# Interface mutations in a minibinder against a MIP18 family-like domain-containing protein

The binder covers a surface of the MIP18 family-like domain-containing protein made up mainly of an acidic helix face, the loop that follows it, and a second helix bearing basic, aromatic and aliphatic side chains.

Target sequence: MSEVKYTEEEIEKIKDRILEALEMVVDPELGIDIVNLGLIYDIRFQQDGYTEIDMTLTTMGCPLADLLTDQIYDAMKEVPEVTKTEVKLVWTPAWTIEKMSRYARIALGIR

Starting minibinder, 86 residues: SARERRTVRKIIKQLEKLIKLAKQAGDDDLVEVFSELLRLMKRNGAKVRKANKKLVKRLIRKVKKEKSGEIAKQIVRALKKLAKLL

In silico complex, binder last:
Amino acid sequence: MSEVKYTEEEIEKIKDRILEALEMVVDPELGIDIVNLGLIYDIRFQQDGYTEIDMTLTTMGCPLADLLTDQIYDAMKEVPEVTKTEVKLVWTPAWTIEKMSRYARIALGIR
Amino acid sequence: SARERRTVRKIIKQLEKLIKLAKQAGDDDLVEVFSELLRLMKRNGAKVRKANKKLVKRLIRKVKKEKSGEIAKQIVRALKKLAKLL
């Protein structure tokens, strides 16, 4: 049972800092962070600091899933309001190259 | 550490030079890429250096393939210096 600690505005700022922390999580083959790759579908922050992150991958069975998940857990430590993190792998909607930022598409040579 | 912070400052200076060169070349795509790398480096520092090295090497190949002339040579030279710092 959570007390109300944060206003809606504060929660939005916490979510922004979570996204910024997730920019530390870089795909080691592509050299681009998972936020710019468009892999983060949702961030749900609760009043007690419990946080769910919906993340996708470009293919099911990606060998990087555990590595990236572990890096997400480490990155979330940079946000003091977060008390516990759960990374959920989700497959819907399917990832497409349009989910990449313009920076990521240019860097990878995709138009 | 003091050494890591000094290296990050050097990386930042190289990225600022790359942005100026990309603007002189009129290449909005390269301005976008170098500006985002600068933003990410300022935020994350040394934590992401090695991963960025692969990206910078890819950018060297891209510039060599797509551009010619003195500005392109200057961009490649600056990118090579950046890769050594990473």

In helix 2 of the binder, R39 and R43 face the target's acidic E20 and E23, while D29 and E32 pair with target R102. Binder V33, L37 and L40 gather around target Y103. Helix 3 of the binder runs along the target loop from V26 to L30 and reaches target A107 and L108.

All structures and effects described here are computed predictions for the interface, not measurements. Each mutant is compared with the parent sequence, meaning the best design up to that point, and every mutation is in the binder.

## 1. V33I

V33I makes predicted binding weaker. In helix 2, valine rests against target Y103 and I106. Isoleucine keeps both and also reaches target A107, but binder L40 loses its contact with Y103. The extra methyl group may crowd an already snug site. Valine stays.

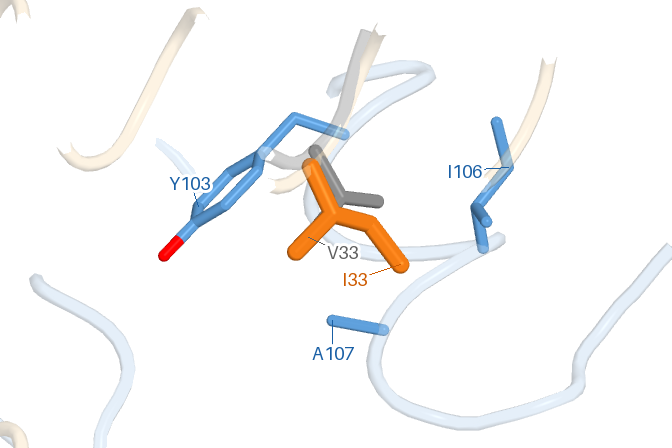
V33I with target Y103, I106 and A107, showing the old side chain in gray, the new one in orange and target residues in blue. The close-ups each come from a single predicted structure, whose polar contacts are dashed; the text goes by what most predictions agree on, which may be fewer bonds.

## 2. D28E

On a first look, D28E seems neutral for predicted binding. The helix 2 aspartate only grazes target R102, and glutamate has no lasting contact with the target. The mutation preserves the charge at a peripheral position, which probably explains the lack of effect. It is not carried forward.

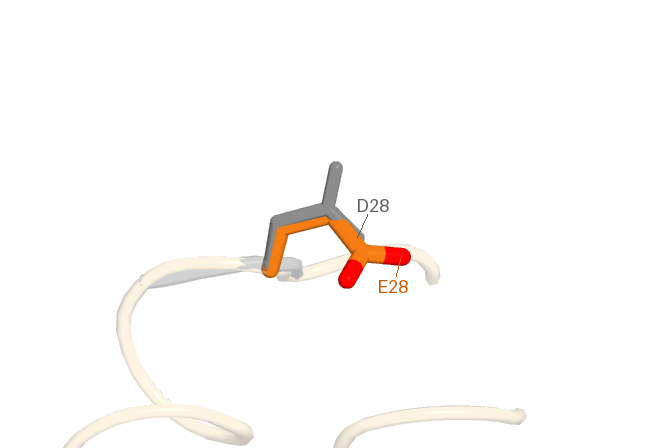
D28E, with no target residue near enough to be drawn.

## 3. R39N

Built from the parent sequence, the R39N mutant is predicted to be by far the weaker binder. Arginine in helix 2 forms a salt bridge with target E23, whereas the short, neutral asparagine finds no stable partner. Binder R43 also loses its bridge to target E20, binder E36 its hydrogen bond to target N36, and binder E32 its contact with target Y103. R39 appears to help seat the whole helix, and it is retained.

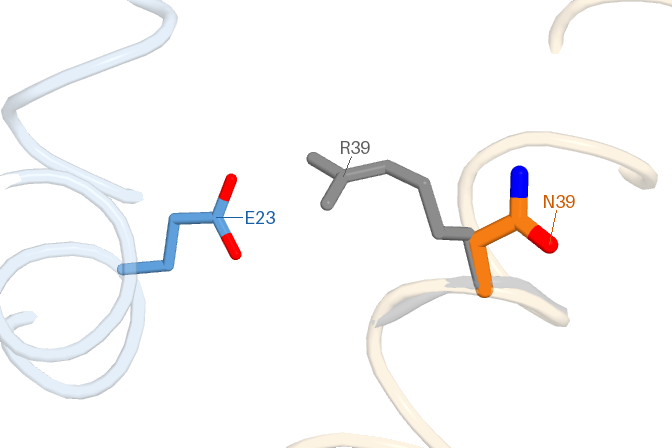
R39N beside target E23.

## 4. L40I

The L40I mutant shows reduced binding in the model. Leucine in helix 2 lies against target E23 and Y103, while isoleucine only brushes target D33, N36 and Y103. Binder E32 also comes away from Y103. The two side chains are equal in size, so shape is the likely cause: isoleucine branches closer to the backbone. Leucine stays.

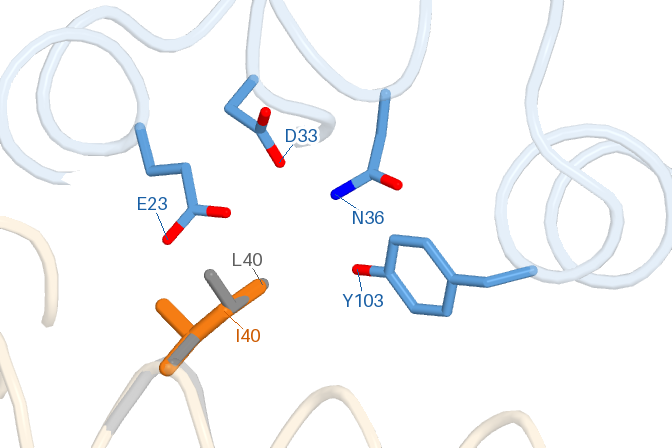
L40I among target E23, D33, N36 and Y103.

## 5. E36Y

The E36Y mutation seems to hurt predicted binding. The helix 2 glutamate sits near the like charge of target E23, but it hydrogen-bonds to target N36 and contacts target Y103. Tyrosine removes that charge and keeps both interactions. However, binder E32 and L37 lose target Y103, and binder L40 loses target E23, suggesting that the bulky ring disturbs its neighbours. The mutation is dropped.

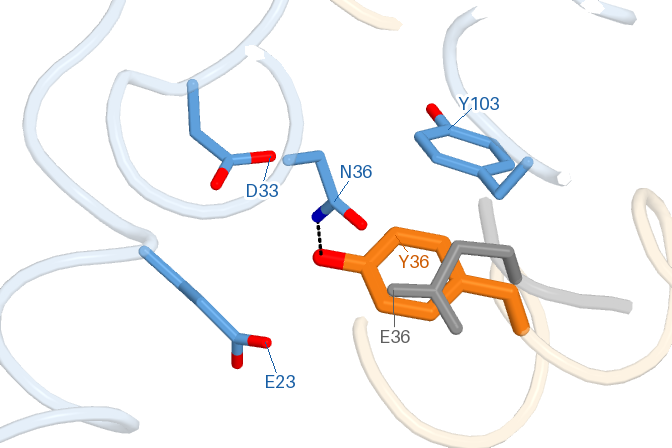
E36Y with target E23, D33, N36 and Y103.

## 6. L55V

L55V makes predicted binding stronger. Leucine in helix 3 contacts target Y103 and A107, and valine keeps only A107. Binder A51 gains a contact with target G31, while binder E32 loses target Y103. A smaller side chain may let helix 3 settle closer to the target loop, where glycine leaves room for a close approach. L55V enters the parent sequence.

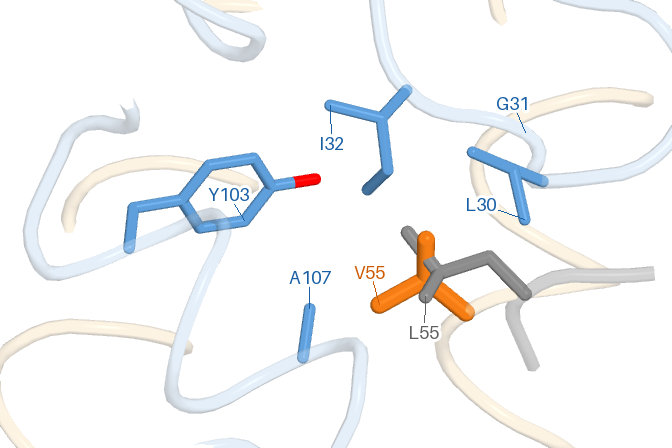
L55V with target L30, G31, I32, Y103 and A107.

## 7. R39D

The R39D mutant, made from the new parent sequence, is expected to bind far more weakly. The salt bridge to target E23 disappears, and aspartate makes no steady contact of its own. As with asparagine, the links from binder E36 to target N36 and from binder R43 to target E20 also go. Charge repulsion may contribute, but the similar result with a neutral residue points to the loss of arginine itself. R39 stays.

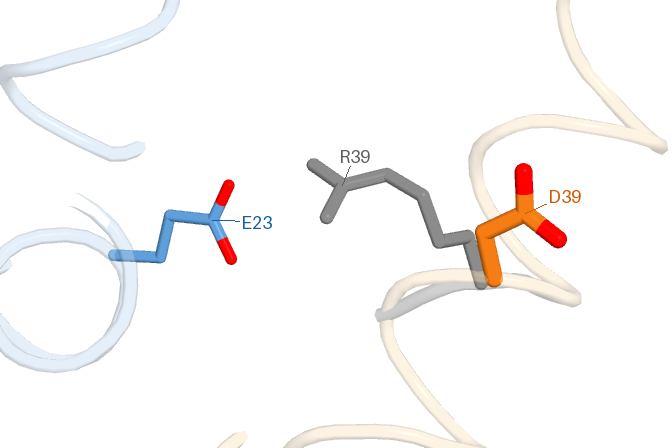
R39D beside target E23.

## 8. R43K

At first pass, R43K seems to leave predicted binding as it is. In the parent sequence, this helix 2 arginine lies against target E20 and forms a salt bridge with it. Lysine gives up the packing but keeps the charge and the bridge, consistent with a conservative exchange. The parent sequence is unchanged.

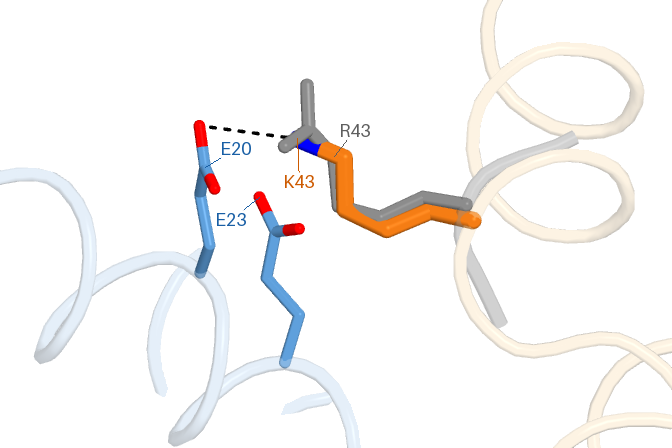
R43K with target E20 and E23.

## 9. L40N

The L40N mutant shows reduced computed binding. Asparagine holds neither of leucine's contacts, with target E23 and Y103, and binder E36 loses its hydrogen bond to target N36. A short polar side chain probably fills this space poorly. Together with L40I, the result suggests that leucine's reach and shape both matter, and it is kept.

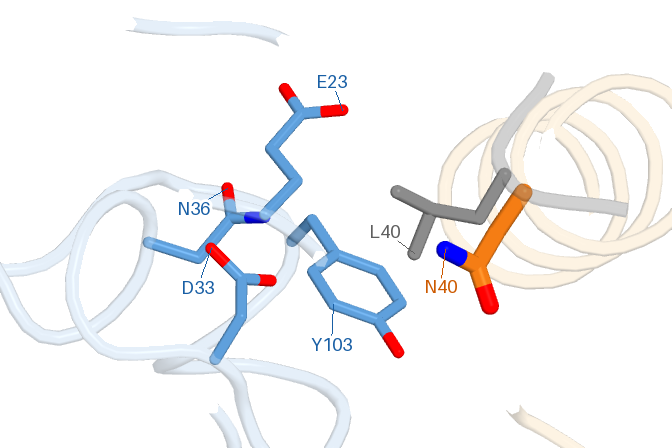
L40N among target E23, D33, N36 and Y103.

## 10. E36D

The E36D mutation seems to hurt predicted binding severely. Glutamate engages target N36 and Y103, but the aspartate mutant cannot be placed on the target with confidence, so there are no new contacts to explain the result. The charge is the same, which leaves the shorter reach or the lower helix propensity of aspartate as possible causes. E36 is retained.

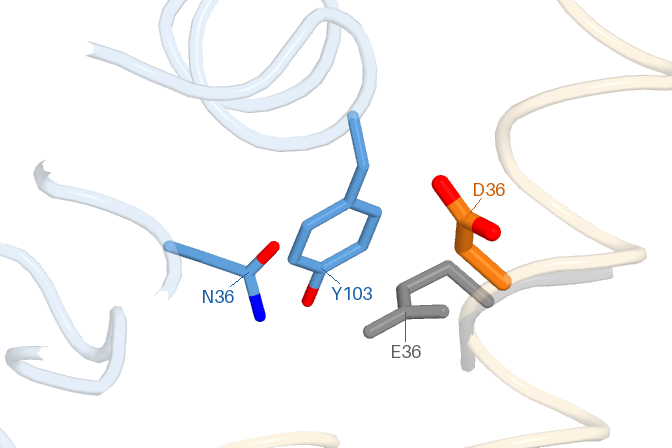
E36D with target N36 and Y103.

## 11. K62I

K62I makes modelled binding stronger. Lysine in helix 3 only skims target I106, whereas isoleucine lightly touches the target stretch from I106 to G109. Contacts also appear between binder V33 and target A107, binder K54 and target P28, and binder V55 and target G31. A nonpolar side chain plausibly suits this largely hydrophobic helix end and lets both binder helices sit closer. K62I joins L55V in the parent sequence.

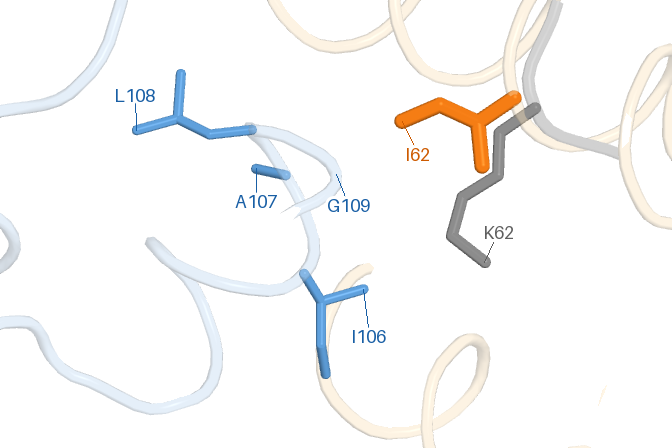
K62I with target I106, A107, L108 and G109.

## 12. L59Q

Derived from this parent sequence, the L59Q mutant is predicted to bind neither more nor less strongly. Leucine in helix 3 has glancing contact with target I106 and A107, while glutamine hydrogen-bonds to the backbone of I106. Binder E32 regains target Y103, but binder V55 loses target G31. The gains and the loss may cancel, and leucine stays.

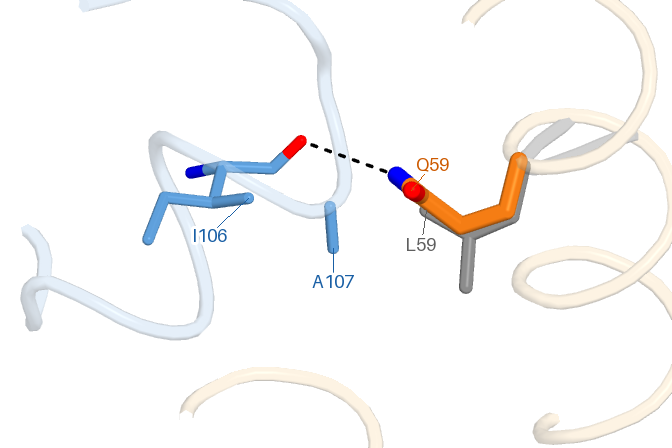
L59Q with target I106 and A107.

## 13. E66D

The E66D mutant shows unchanged binding in the prediction. Glutamate in helix 3 forms a salt bridge with target R111, which the shorter aspartate does not maintain. That pair lies at the edge of the site, where exposure to water may limit its value. The mutation is not adopted.

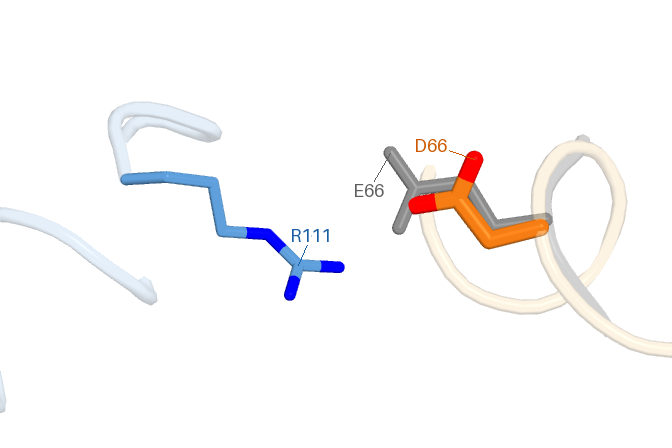
E66D beside target R111.

## 14. R43V

The R43V mutation seems to do little to predicted binding. Valine still rests on target E20 but cannot form the salt bridge, while binder N44 gains a hydrogen bond to the E20 backbone. Either the new bond compensates or the bridge contributes little. Arginine remains, although its charge appears dispensable.

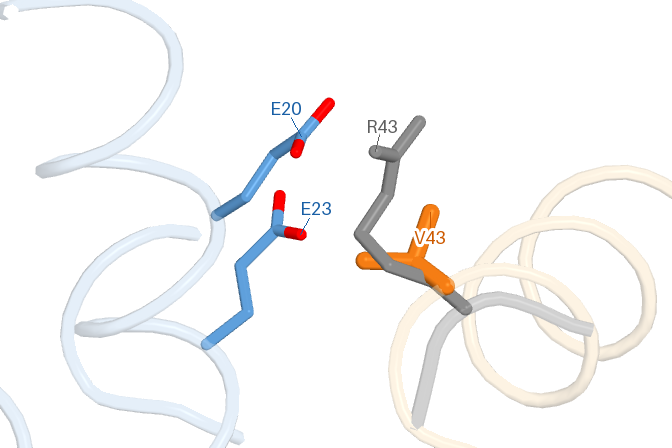
R43V with target E20 and E23.

## 15. N44S

N44S makes no clear difference to predicted binding. Asparagine, late in helix 2, packs against target M24. The smaller serine scarcely reaches it, and binder L40 loses its contact with target Y103. The asparagine contact therefore seems to add little. The parent sequence is kept.

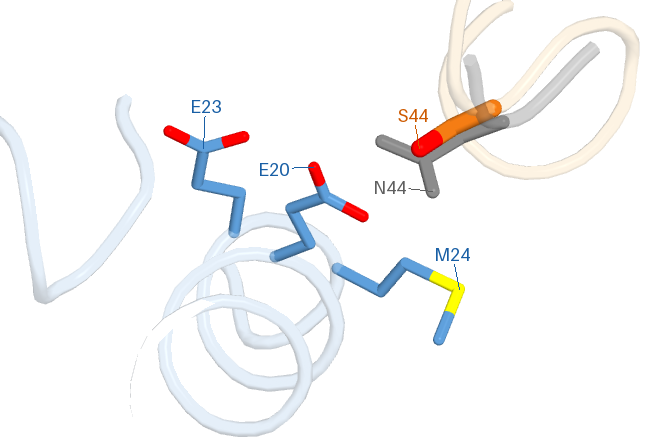
N44S with target E20, E23 and M24.

## 16. N44H

On a first look, N44H seems to help predicted binding. Where asparagine contacts only target M24, histidine packs against target E23 and M24 and hydrogen-bonds to E23 and to the backbone of target E20. Binder L40 again loses target Y103. The imidazole ring offers both a flat face and polar nitrogens, which likely suits this mix of methionine and acidic residues. N44H is carried forward.

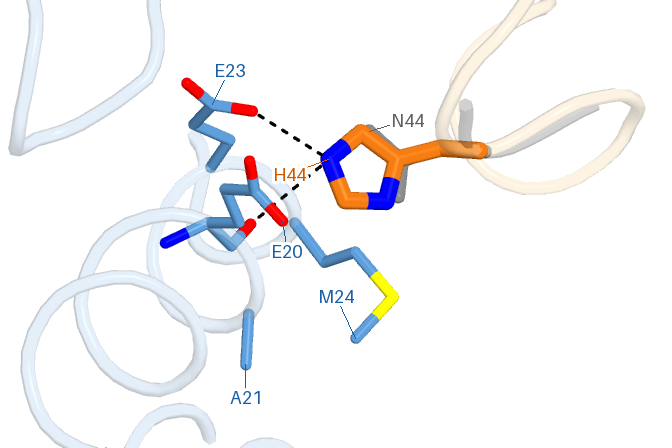
N44H with target E20, A21, E23 and M24.

## Final design and target preferences

The best design combines N44H, L55V and K62I. Its predicted binding is far better than that of the starting sequence, and its interface is modelled with confidence.

Final sequence: SARERRTVRKIIKQLEKLIKLAKQAGDDDLVEVFSELLRLMKRHGAKVRKANKKVVKRLIRIVKKEKSGEIAKQIVRALKKLAKLL

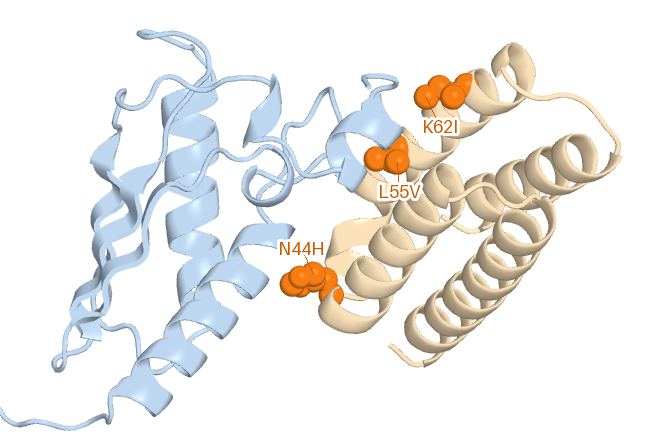
The whole final complex, with the target in pale blue, the binder in pale orange and the side chains that differ from the start as orange spheres.

Along the target's acidic helix, the predictions favor arginine at binder position 39, paired with target E23, and histidine at binder position 44, where it both packs and hydrogen-bonds. Nearby in the binder, they favor leucine at 40 and glutamate at 36, despite the like charge close to the latter. Toward the target's loop and the hydrophobic end of its other helix, they favor compact nonpolar side chains: valine at binder positions 33 and 55, and isoleucine at 62.

The largest predicted losses come from asparagine or aspartate at binder position 39 and from aspartate at 36. Tyrosine at 36, isoleucine at 33, and isoleucine or asparagine at 40 are also disfavored. Binder positions 28, 43, 59 and 66 tolerate the replacements tested, even where a salt bridge is lost or a hydrogen bond gained. Overall, the models favor a binder that holds target E23 with a long basic side chain and fits closely, without excess bulk, around target G31, Y103 and A107.